# Side-chain substitutions in a minibinder against a NUDIX hydrolase

The target was a NUDIX hydrolase from Actinomycetes, possibly a single domain of the protein. Its site comprised a strand-lined pocket, neighbouring loops, and helices bearing acidic and basic patches. Every structure and binding outcome described here was computed rather than measured.

Target sequence: MADDPSARSRPFVAAGVLFWDEPGRVMLVRPTYKKGWDIPGGYVEATEAPRETCIREIWEELGIDVELGQLLVADWAPSPEEGDKLLFVFDGGSLTAQQLAAIRLQTNEIAEYAFRELSEVTESLIPRLARRVLAAAGARTTGQTVYLEHGRPAGGLMRVQLSSTS

Starting 79-residue binder: GAEARWILVDYGLKSVLEQIRRKTDEIASGRASPGRRRELERQVDEDFDRAERHFEENPEDDPALLRALRRHYDRVAGR

Predicted structure:
């Protein structure tokens, strides 16, 4: 009769977007409040789907309207500080010159953006995010969404144990 | 590394800072009932504690936005 909701996962859900340039570099943003870089995105709010979160966050952070492509990554990435968390990364495609020229940063939260080579993302991103971005780049090439745990491939369907990676 | 310290990763810090702003704005609007206002203030105190701990344990990050949020909240809450 009584289900105990505390016995079930209630993750925070977040969604981010990768934008690309013609050479295949990825857009990173530098928030004003931390040294490390990030990708545009945020937490999914009540009553919205993860794709809607991305559209809202891109408008808030970059001031542009976008259409999203495929889901690249679903990453089960709990943290000790926040508990269970699931992150989606969507393909934002290549921004046109017109879209780039229209970018207006939310300057109290985003100091700058830059396109970075994939070989360089580990210099700008914390390890779990770098793994997630690199995996997303791979998924974009193959056209197959990948499932990750803490930014790492979880292996095949036969995996029955998860390891902590904080 | 960042994963070895108490840190709000994967938009966690962004969210805490946004929640402080949103809750402060709700308090400032004057529309919250007294009970709702007390709950918002309690939640904002918790949000500040989490954000402050993040910056305390990750000193390379810039606390200027958090400090601005603190000044704004103190004015709004009458503190």
């Amino acid at each position: 009769m009584a289900d105990d909701p505390s016995a079930r996962s209630r993750p925070f859900v977040a969604a981010g977007v990768l934008f690309w340039d013609e050479p295949g570099r990825v857009m990173l943003v530098r928030p004003t409040y931390k040294k490390g870089w990030d990708i545009p995105g945020g937490y999914v709010e009540a009553t919205e789907a993860p794709r809607e979160t991305c559209i809202r966050e891109i408008w808030e952070e970059l001031g542009i309207d976008v259409e999203l492509g495929q889901l690249l990554v679903a990453d089960w990435a709990p943290s000790p500080e926040e508990g269970d968390k699931l992150l989606f990364v969507f393909d934002g495609g290549s921004l046109t010159a017109q879209q780039l020229a229209a970018i207006r940063l939310q300057t109290n939260e985003i100091a700058e953006y830059a396109f970075r080579e994939l070989s360089e993302v580990t210099e700008s991103l914390i390890p779990r995010l770098a793994r997630r971005v690199l995996a997303a780049a791979g998924a974009r090439t193959t056209g197959q969404t990948v499932y990750l745990e803490h930014g790492r491939p979880a292996g095949g369907l036969m995996r029955v144990q998860l390891s902590s990676t904080s | 590394g960042a994963e070895a310290r108490w840190i709000l990763v994967d938009y966690g810090l962004k969210s805490v800072l946004e929640q402080i702003r949103r809750k402060t704005d709700e308090i400032a609007s004057g529309r919250a009932s007294p009970g709702r206002r007390r709950e918002l203030e309690r939640q904002v105190d918790e949000d500040f504690d989490r954000a402050e701990r993040h910056f305390e344990e990750n000193p390379e990050d810039d606390p200027a936005l958090l400090r601005a949020l603190r000044r704004h909240y103190d004015r709004v809450a009458g503190r």

Each round made substitutions in the parent, the best binder up to that point.

## 1. Asp62Phe

Predicted binding after Asp62Phe was better than that of the parent. This binder loop position kept its backbone hydrogen bond and packing with target Tyr33, while the ring also reached target Lys34 and Lys35. Broader nonpolar contact probably explained the gain, and Phe62 was carried forward.

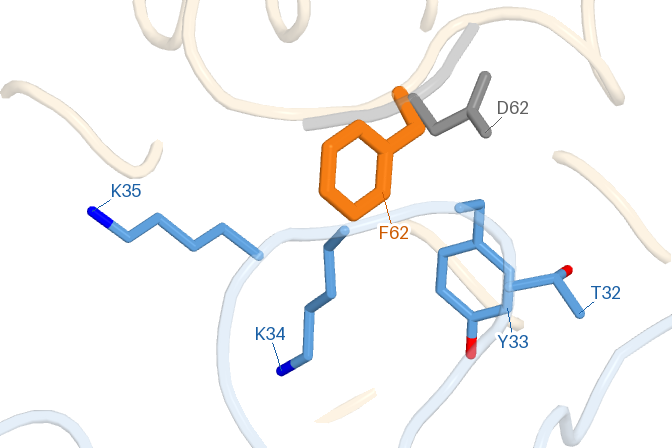
Asp62Phe beside target Thr32, Tyr33, Lys34 and Lys35, with the old side chain gray, the new one orange and target residues blue. Here and below, any dashes link polar atoms that lie close in one sampled model; the text counts only contacts that most of the models share.

## 2. Glu3Tyr + Asp10Ser + Tyr11Phe + Asp61Pro

This variant was predicted to engage the target far less strongly than the parent. No reliable pose emerged. Binder Asp10 had formed salt bridges with target Arg128 and Arg132, and binder Tyr11 had hydrogen-bonded to the pocket backbone. Losing the charge or the hydroxyl could have mattered, but neither was tested alone.

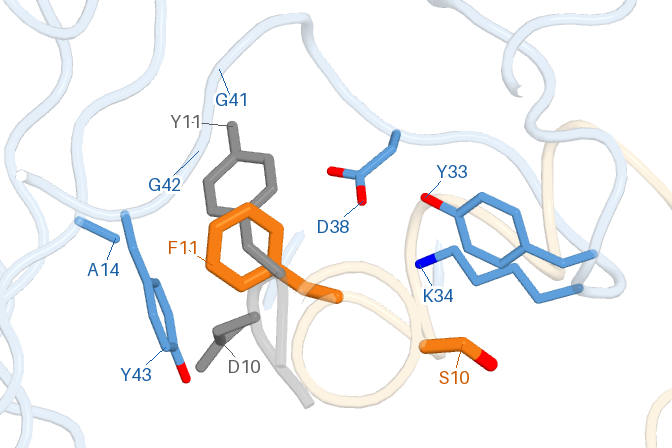
Tyr11Phe and Asp10Ser, overlaid on the parent's pose, near target Ala14, Gly41, Gly42 and Tyr43.

## 3. Val9Ile + Asp10Glu + Tyr11Arg + Phe62Glu

With this set, predicted binding moved sharply downward. The binder could not be placed with confidence. Charged side chains replaced the binder's rings in the pocket and beside target Tyr33, plausibly undermining both contact areas.

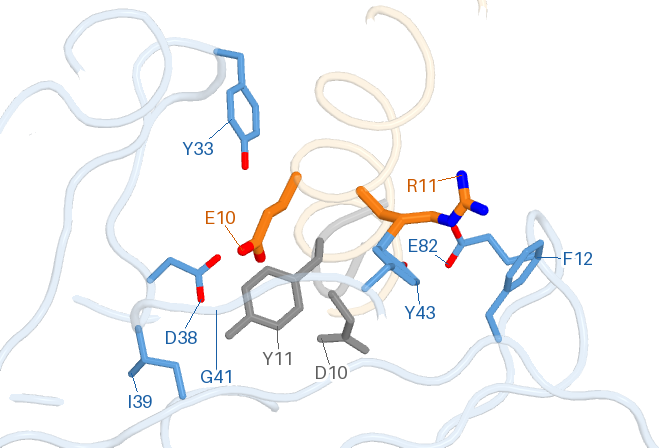
Tyr11Arg and Asp10Glu with target Tyr33, Asp38, Ile39, Gly41 and Tyr43.

## 4. Glu3Pro + Tyr11Trp

Introduced into the binder, this pair improved the predicted affinity. Binder Trp11 kept tyrosine's pocket contacts, added target Ala15 and Gly16, and hydrogen-bonded to the backbone of target Ile39 and Gly41. Binder Pro3 gave up glutamate's contact with target Arg128. Fuller occupation of the pocket may have helped, although the effects were not separated. Both substitutions were kept.

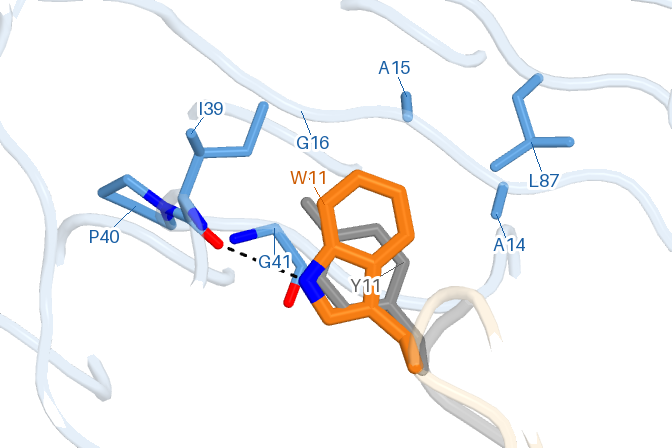
Tyr11Trp among target Ala14, Ala15, Gly16, Ile39, Pro40, Gly41 and Leu87.

## 5. Phe62Arg

Modelled binding after Phe62Arg was much worse than that of the parent. Binder Phe62 had lain against the target loop from Thr32 to Lys35, whereas arginine held no lasting contact. A flexible cation presumably suited this lysine-bearing loop poorly.

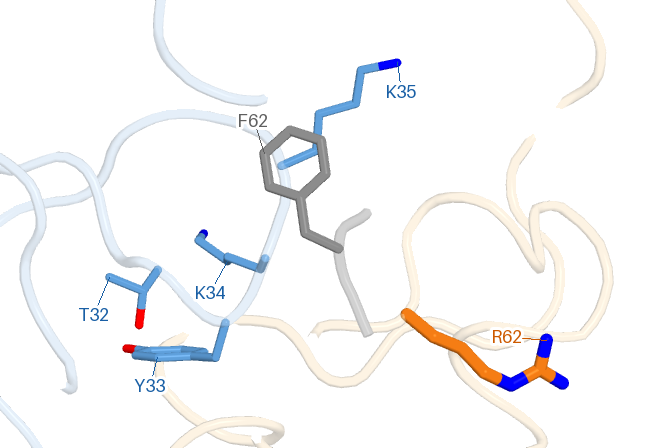
Phe62Arg beside target Thr32, Tyr33, Lys34 and Lys35.

## 6. Ile7Gln + Val9Thr + Leu13Gln + Arg21Gln

This variant was expected to engage the target far more weakly than the parent. Its placement was uncertain. In the parent, binder Val9 had touched target Ile126 and Arg128, and binder Leu13 had rested on target Tyr33. Polar replacements may have weakened this packing.

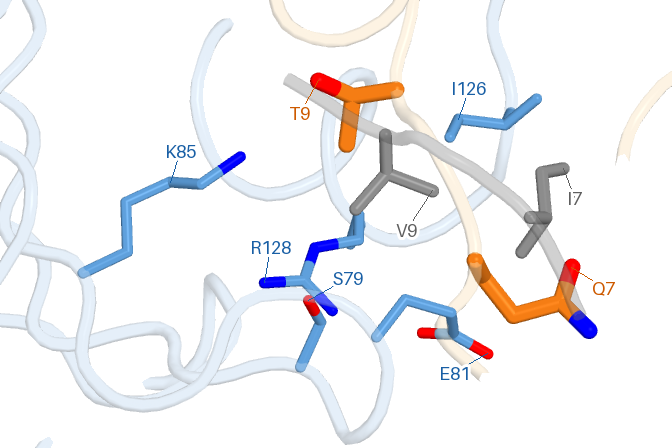
Val9Thr and Ile7Gln, overlaid on the parent's pose, near target Glu81, Lys85, Ile126 and Arg128.

## 7. Ser15Asp + Phe55Tyr + Asp61Trp + Leu65Arg

The predicted direction of binding for this set was steeply downward. Binder Tyr55 gained a hydrogen bond to the backbone of target Tyr33, and binder Arg65 a salt bridge with target Glu109. Binder Trp61 lay against target Lys34 and Lys35 but lacked aspartate's hydrogen bond to the Lys35 backbone. These changes did not readily explain so large a decline.

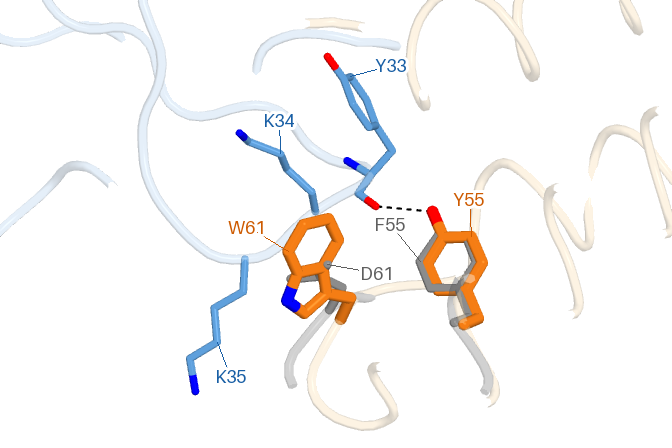
Asp61Trp and Phe55Tyr beside target Tyr33, Lys34 and Lys35.

## 8. Ile7Lys + Val9Gln + Gly12Trp + Glu60Trp

Together, these substitutions severely compromised the predicted affinity. No dependable complex was obtained. Binder Gly12, in the first helix, had sat near target Tyr43, Glu82 and Lys85, where tryptophan may have been too bulky.

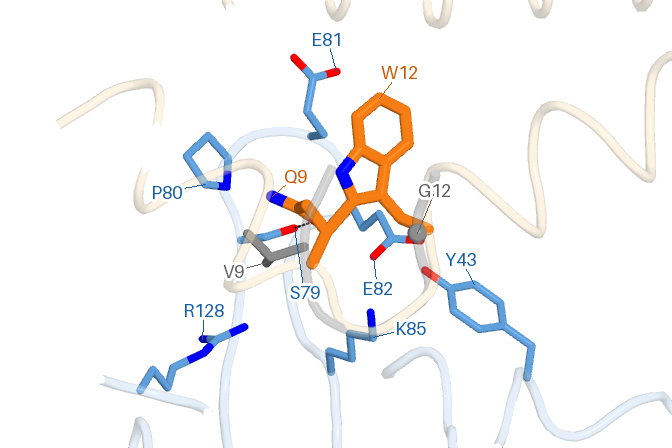
Val9Gln and Gly12Trp with target Tyr43, Glu82, Lys85 and Arg128.

## 9. Leu13Val + Glu18Val

Computed binding after this pair was far worse than that of the parent. Binder Val13 still touched target Tyr33, and binder Val18 removed an acid from beside target Glu57, Glu60 and Glu109. That relief should have helped, so the contacts left the result unexplained. Valine's low helix propensity may have unsettled the binder's first helix.

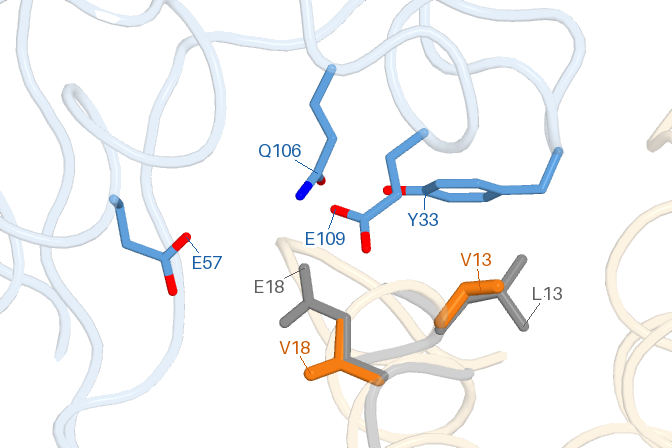
Glu18Val and Leu13Val near target Tyr33, Glu57 and Glu109.

## 10. Trp6Phe + Val9Glu + Trp11Tyr + Glu18Arg

This variant was predicted to engage the target more strongly than the parent. Binder Arg18 replaced like-charge repulsion with salt bridges to target Glu57, Glu60, Glu61 and Glu109, although it lay near target Arg56. Binder Glu9 paired with target Arg128 and kept the backbone hydrogen bond to target Lys85.

Binder Phe6 retained contact with target Glu81, while the restored Tyr11 covered less of the pocket than tryptophan. Better charge matching was a likely explanation, though no substitution was isolated. The variant became the parent.

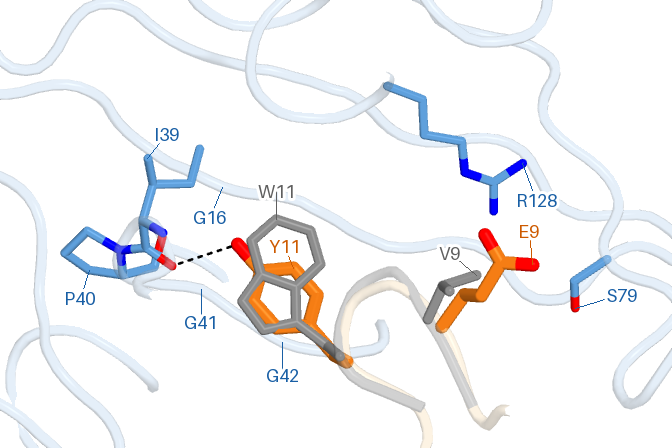
Trp11Tyr and Val9Glu with target Gly16, Ile39, Pro40, Gly41, Ser79 and Arg128.

## 11. Gly12Asp + Leu13Lys + Ser15Asn + Arg50Leu

This set sent predicted binding sharply downward. The model did not settle on a pose. Binder Gly12 and Ser15 had contacted target Tyr43, and binder Leu13 target Tyr33. Larger or charged groups may have fitted poorly against these rings. Leucine also could not reproduce binder Arg50's hydrogen bond to the target Glu81 backbone.

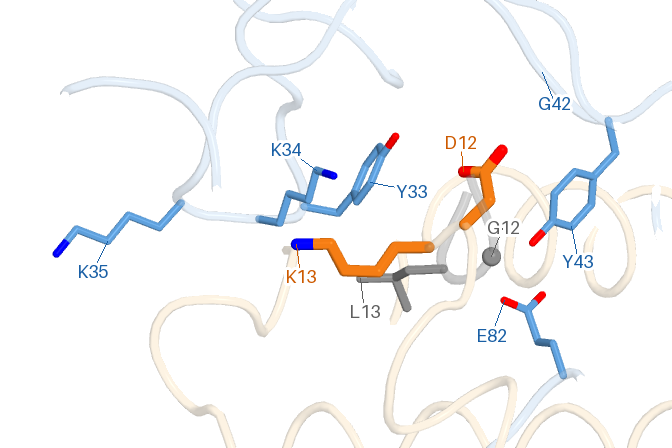
Gly12Asp and Leu13Lys, overlaid on the parent's pose, near target Tyr33, Tyr43 and Glu82.

## 12. Lys14Arg + Leu65Arg

Introduced together, these substitutions greatly reduced the expected affinity. Binder Arg14 kept lysine's salt bridge to target Glu61 but exchanged target Glu57 for Asp38. Binder Arg65 paired with target Glu109, while binder Gly12 lost its hydrogen bond to target Tyr43. Leu65Arg had also featured in round 7, making it a suspect, although it was never tested alone.

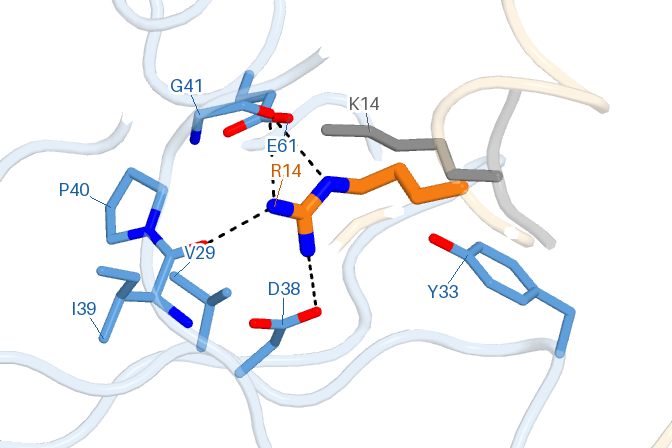
Lys14Arg with target Tyr33, Asp38, Gly41 and Glu61.

## 13. Glu60Asp

Predicted binding after Glu60Asp was about on par with that of the parent. The shorter binder side chain only grazed target Lys35, suggesting that glutamate's closer contact contributed little. The parent was retained.

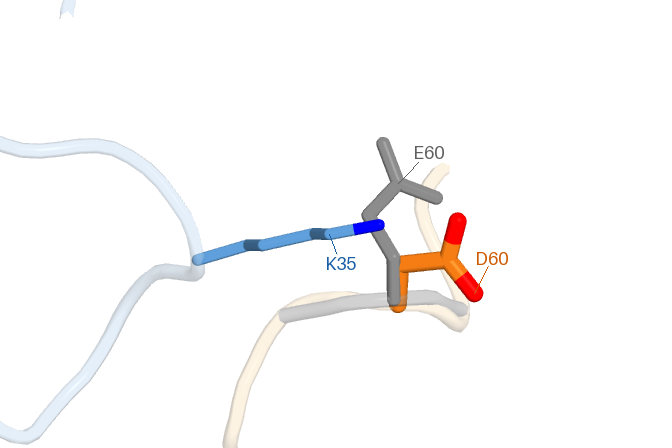
Glu60Asp beside target Lys35.

## 14. Asp10Gly + Leu13Gln

This variant was computed to engage the target much less strongly than the parent. It yielded no trustworthy arrangement. Glycine removed the binder carboxylate that had bridged target Lys85, Arg128 and Arg132, and glutamine put a polar group where leucine had met target Tyr33. Either could have been responsible.

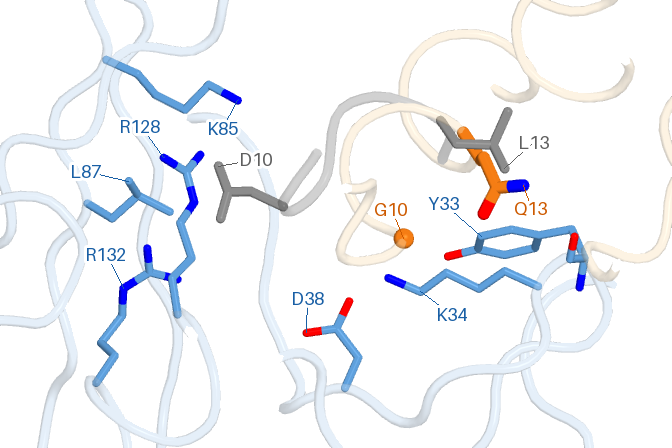
Asp10Gly and Leu13Gln, overlaid on the parent's pose, near target Tyr33, Lys85, Arg128 and Arg132.

## 15. Phe6Asp + Leu13Ala

For this pair, predicted binding fell steeply. Binder Asp6 lost phenylalanine's contact with target Glu81, possibly through charge repulsion. Binder Ala13 still reached target Tyr33 but offered less nonpolar surface than leucine.

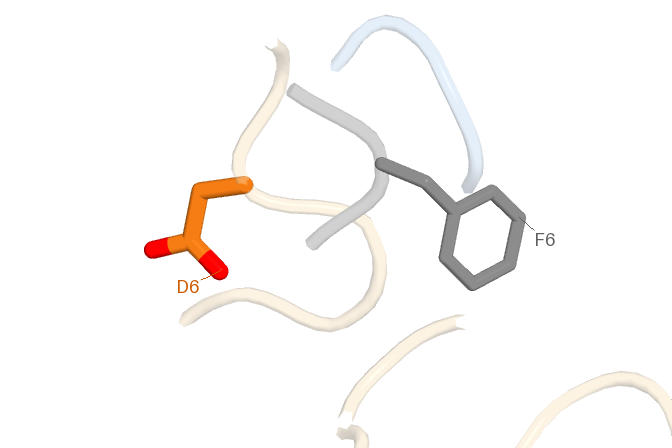
Phe6Asp, with the parent overlaid on the new pose and no target residue close enough to be drawn.

## 16. Glu9Asp + Leu17Val + Asp61Ile + Phe62Ala

These substitutions left the modelled affinity heavily compromised. Binder Asp9 still paired with target Arg128, and binder Val17 still touched target Tyr33. However, binder Ile61 lost the hydrogen bond to the target Lys35 backbone, and binder Ala62 no longer held the target loop. As in round 5, removal of the ring probably contributed.

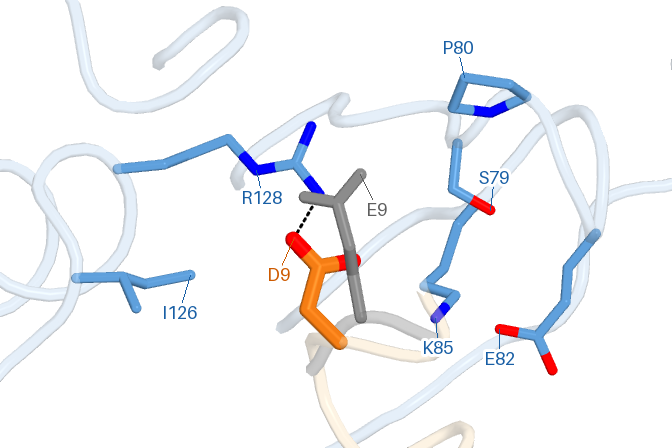
Glu9Asp near target Ser79, Lys85, Ile126 and Arg128.

## 17. Phe6Asp + Leu8Tyr + Glu9Asp + Leu13Asn

Predicted binding after this set was far worse than that of the parent. No convincing pose was found. The binder lost nonpolar side chains that had met target Glu81 and Tyr33, and its acid facing target Arg128 was shortened. Their separate effects remained unknown.

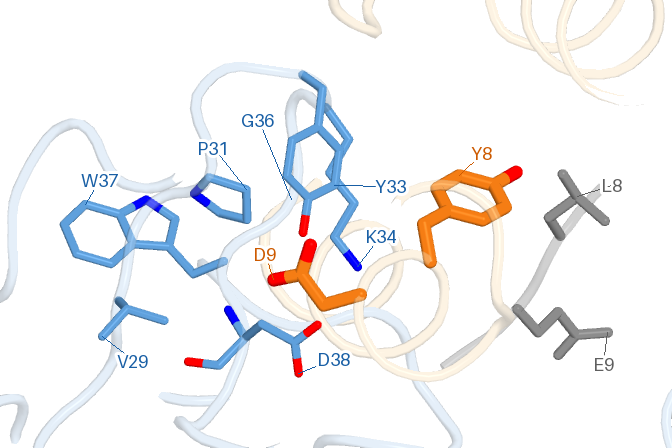
Glu9Asp and Leu8Tyr, overlaid on the parent's pose, near target Tyr33, Lys34 and Asp38.

## Best design and target preferences

The round 10 variant was the best overall and was predicted to bind far better than the starting binder. It carried Glu3Pro + Trp6Phe + Val9Glu + Glu18Arg + Asp62Phe.

Final sequence: GAPARFILEDYGLKSVLRQIRRKTDEIASGRASPGRRRELERQVDEDFDRAERHFEENPEDFPALLRALRRHYDRVAGR

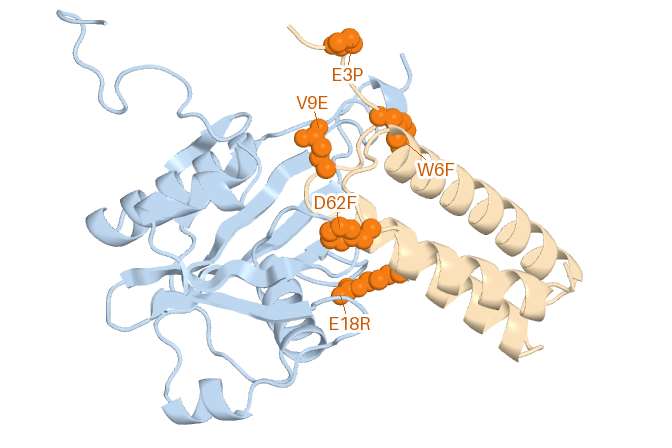
The final complex, with the target pale blue, the binder pale orange and side chains that differ from the start as orange spheres.

The predictions favored a hydrogen-bonding aromatic, tyrosine or tryptophan, at binder position 11 in the pocket around target Ala14 and Gly41. They also favored phenylalanine at binder position 62 against the target's Tyr33 loop, the only gain traced to a single substitution. Binder Leu13 and Leu17 added nonpolar contact with that tyrosine.

Charges in the favored design complemented the target. Binder Glu9 and Asp10 faced the basic patch around target Arg128, while binder Lys14 and Arg18 faced the acidic patch around target Glu57 and Glu61. Binder position 60 tolerated either acid.

The predictions argued most directly against arginine at binder position 62. On evidence from combined substitutions only, they also disfavored replacing binder Leu13, enlarging Gly12, removing the Asp10 charge, or introducing aspartate at position 6 or arginine at position 65.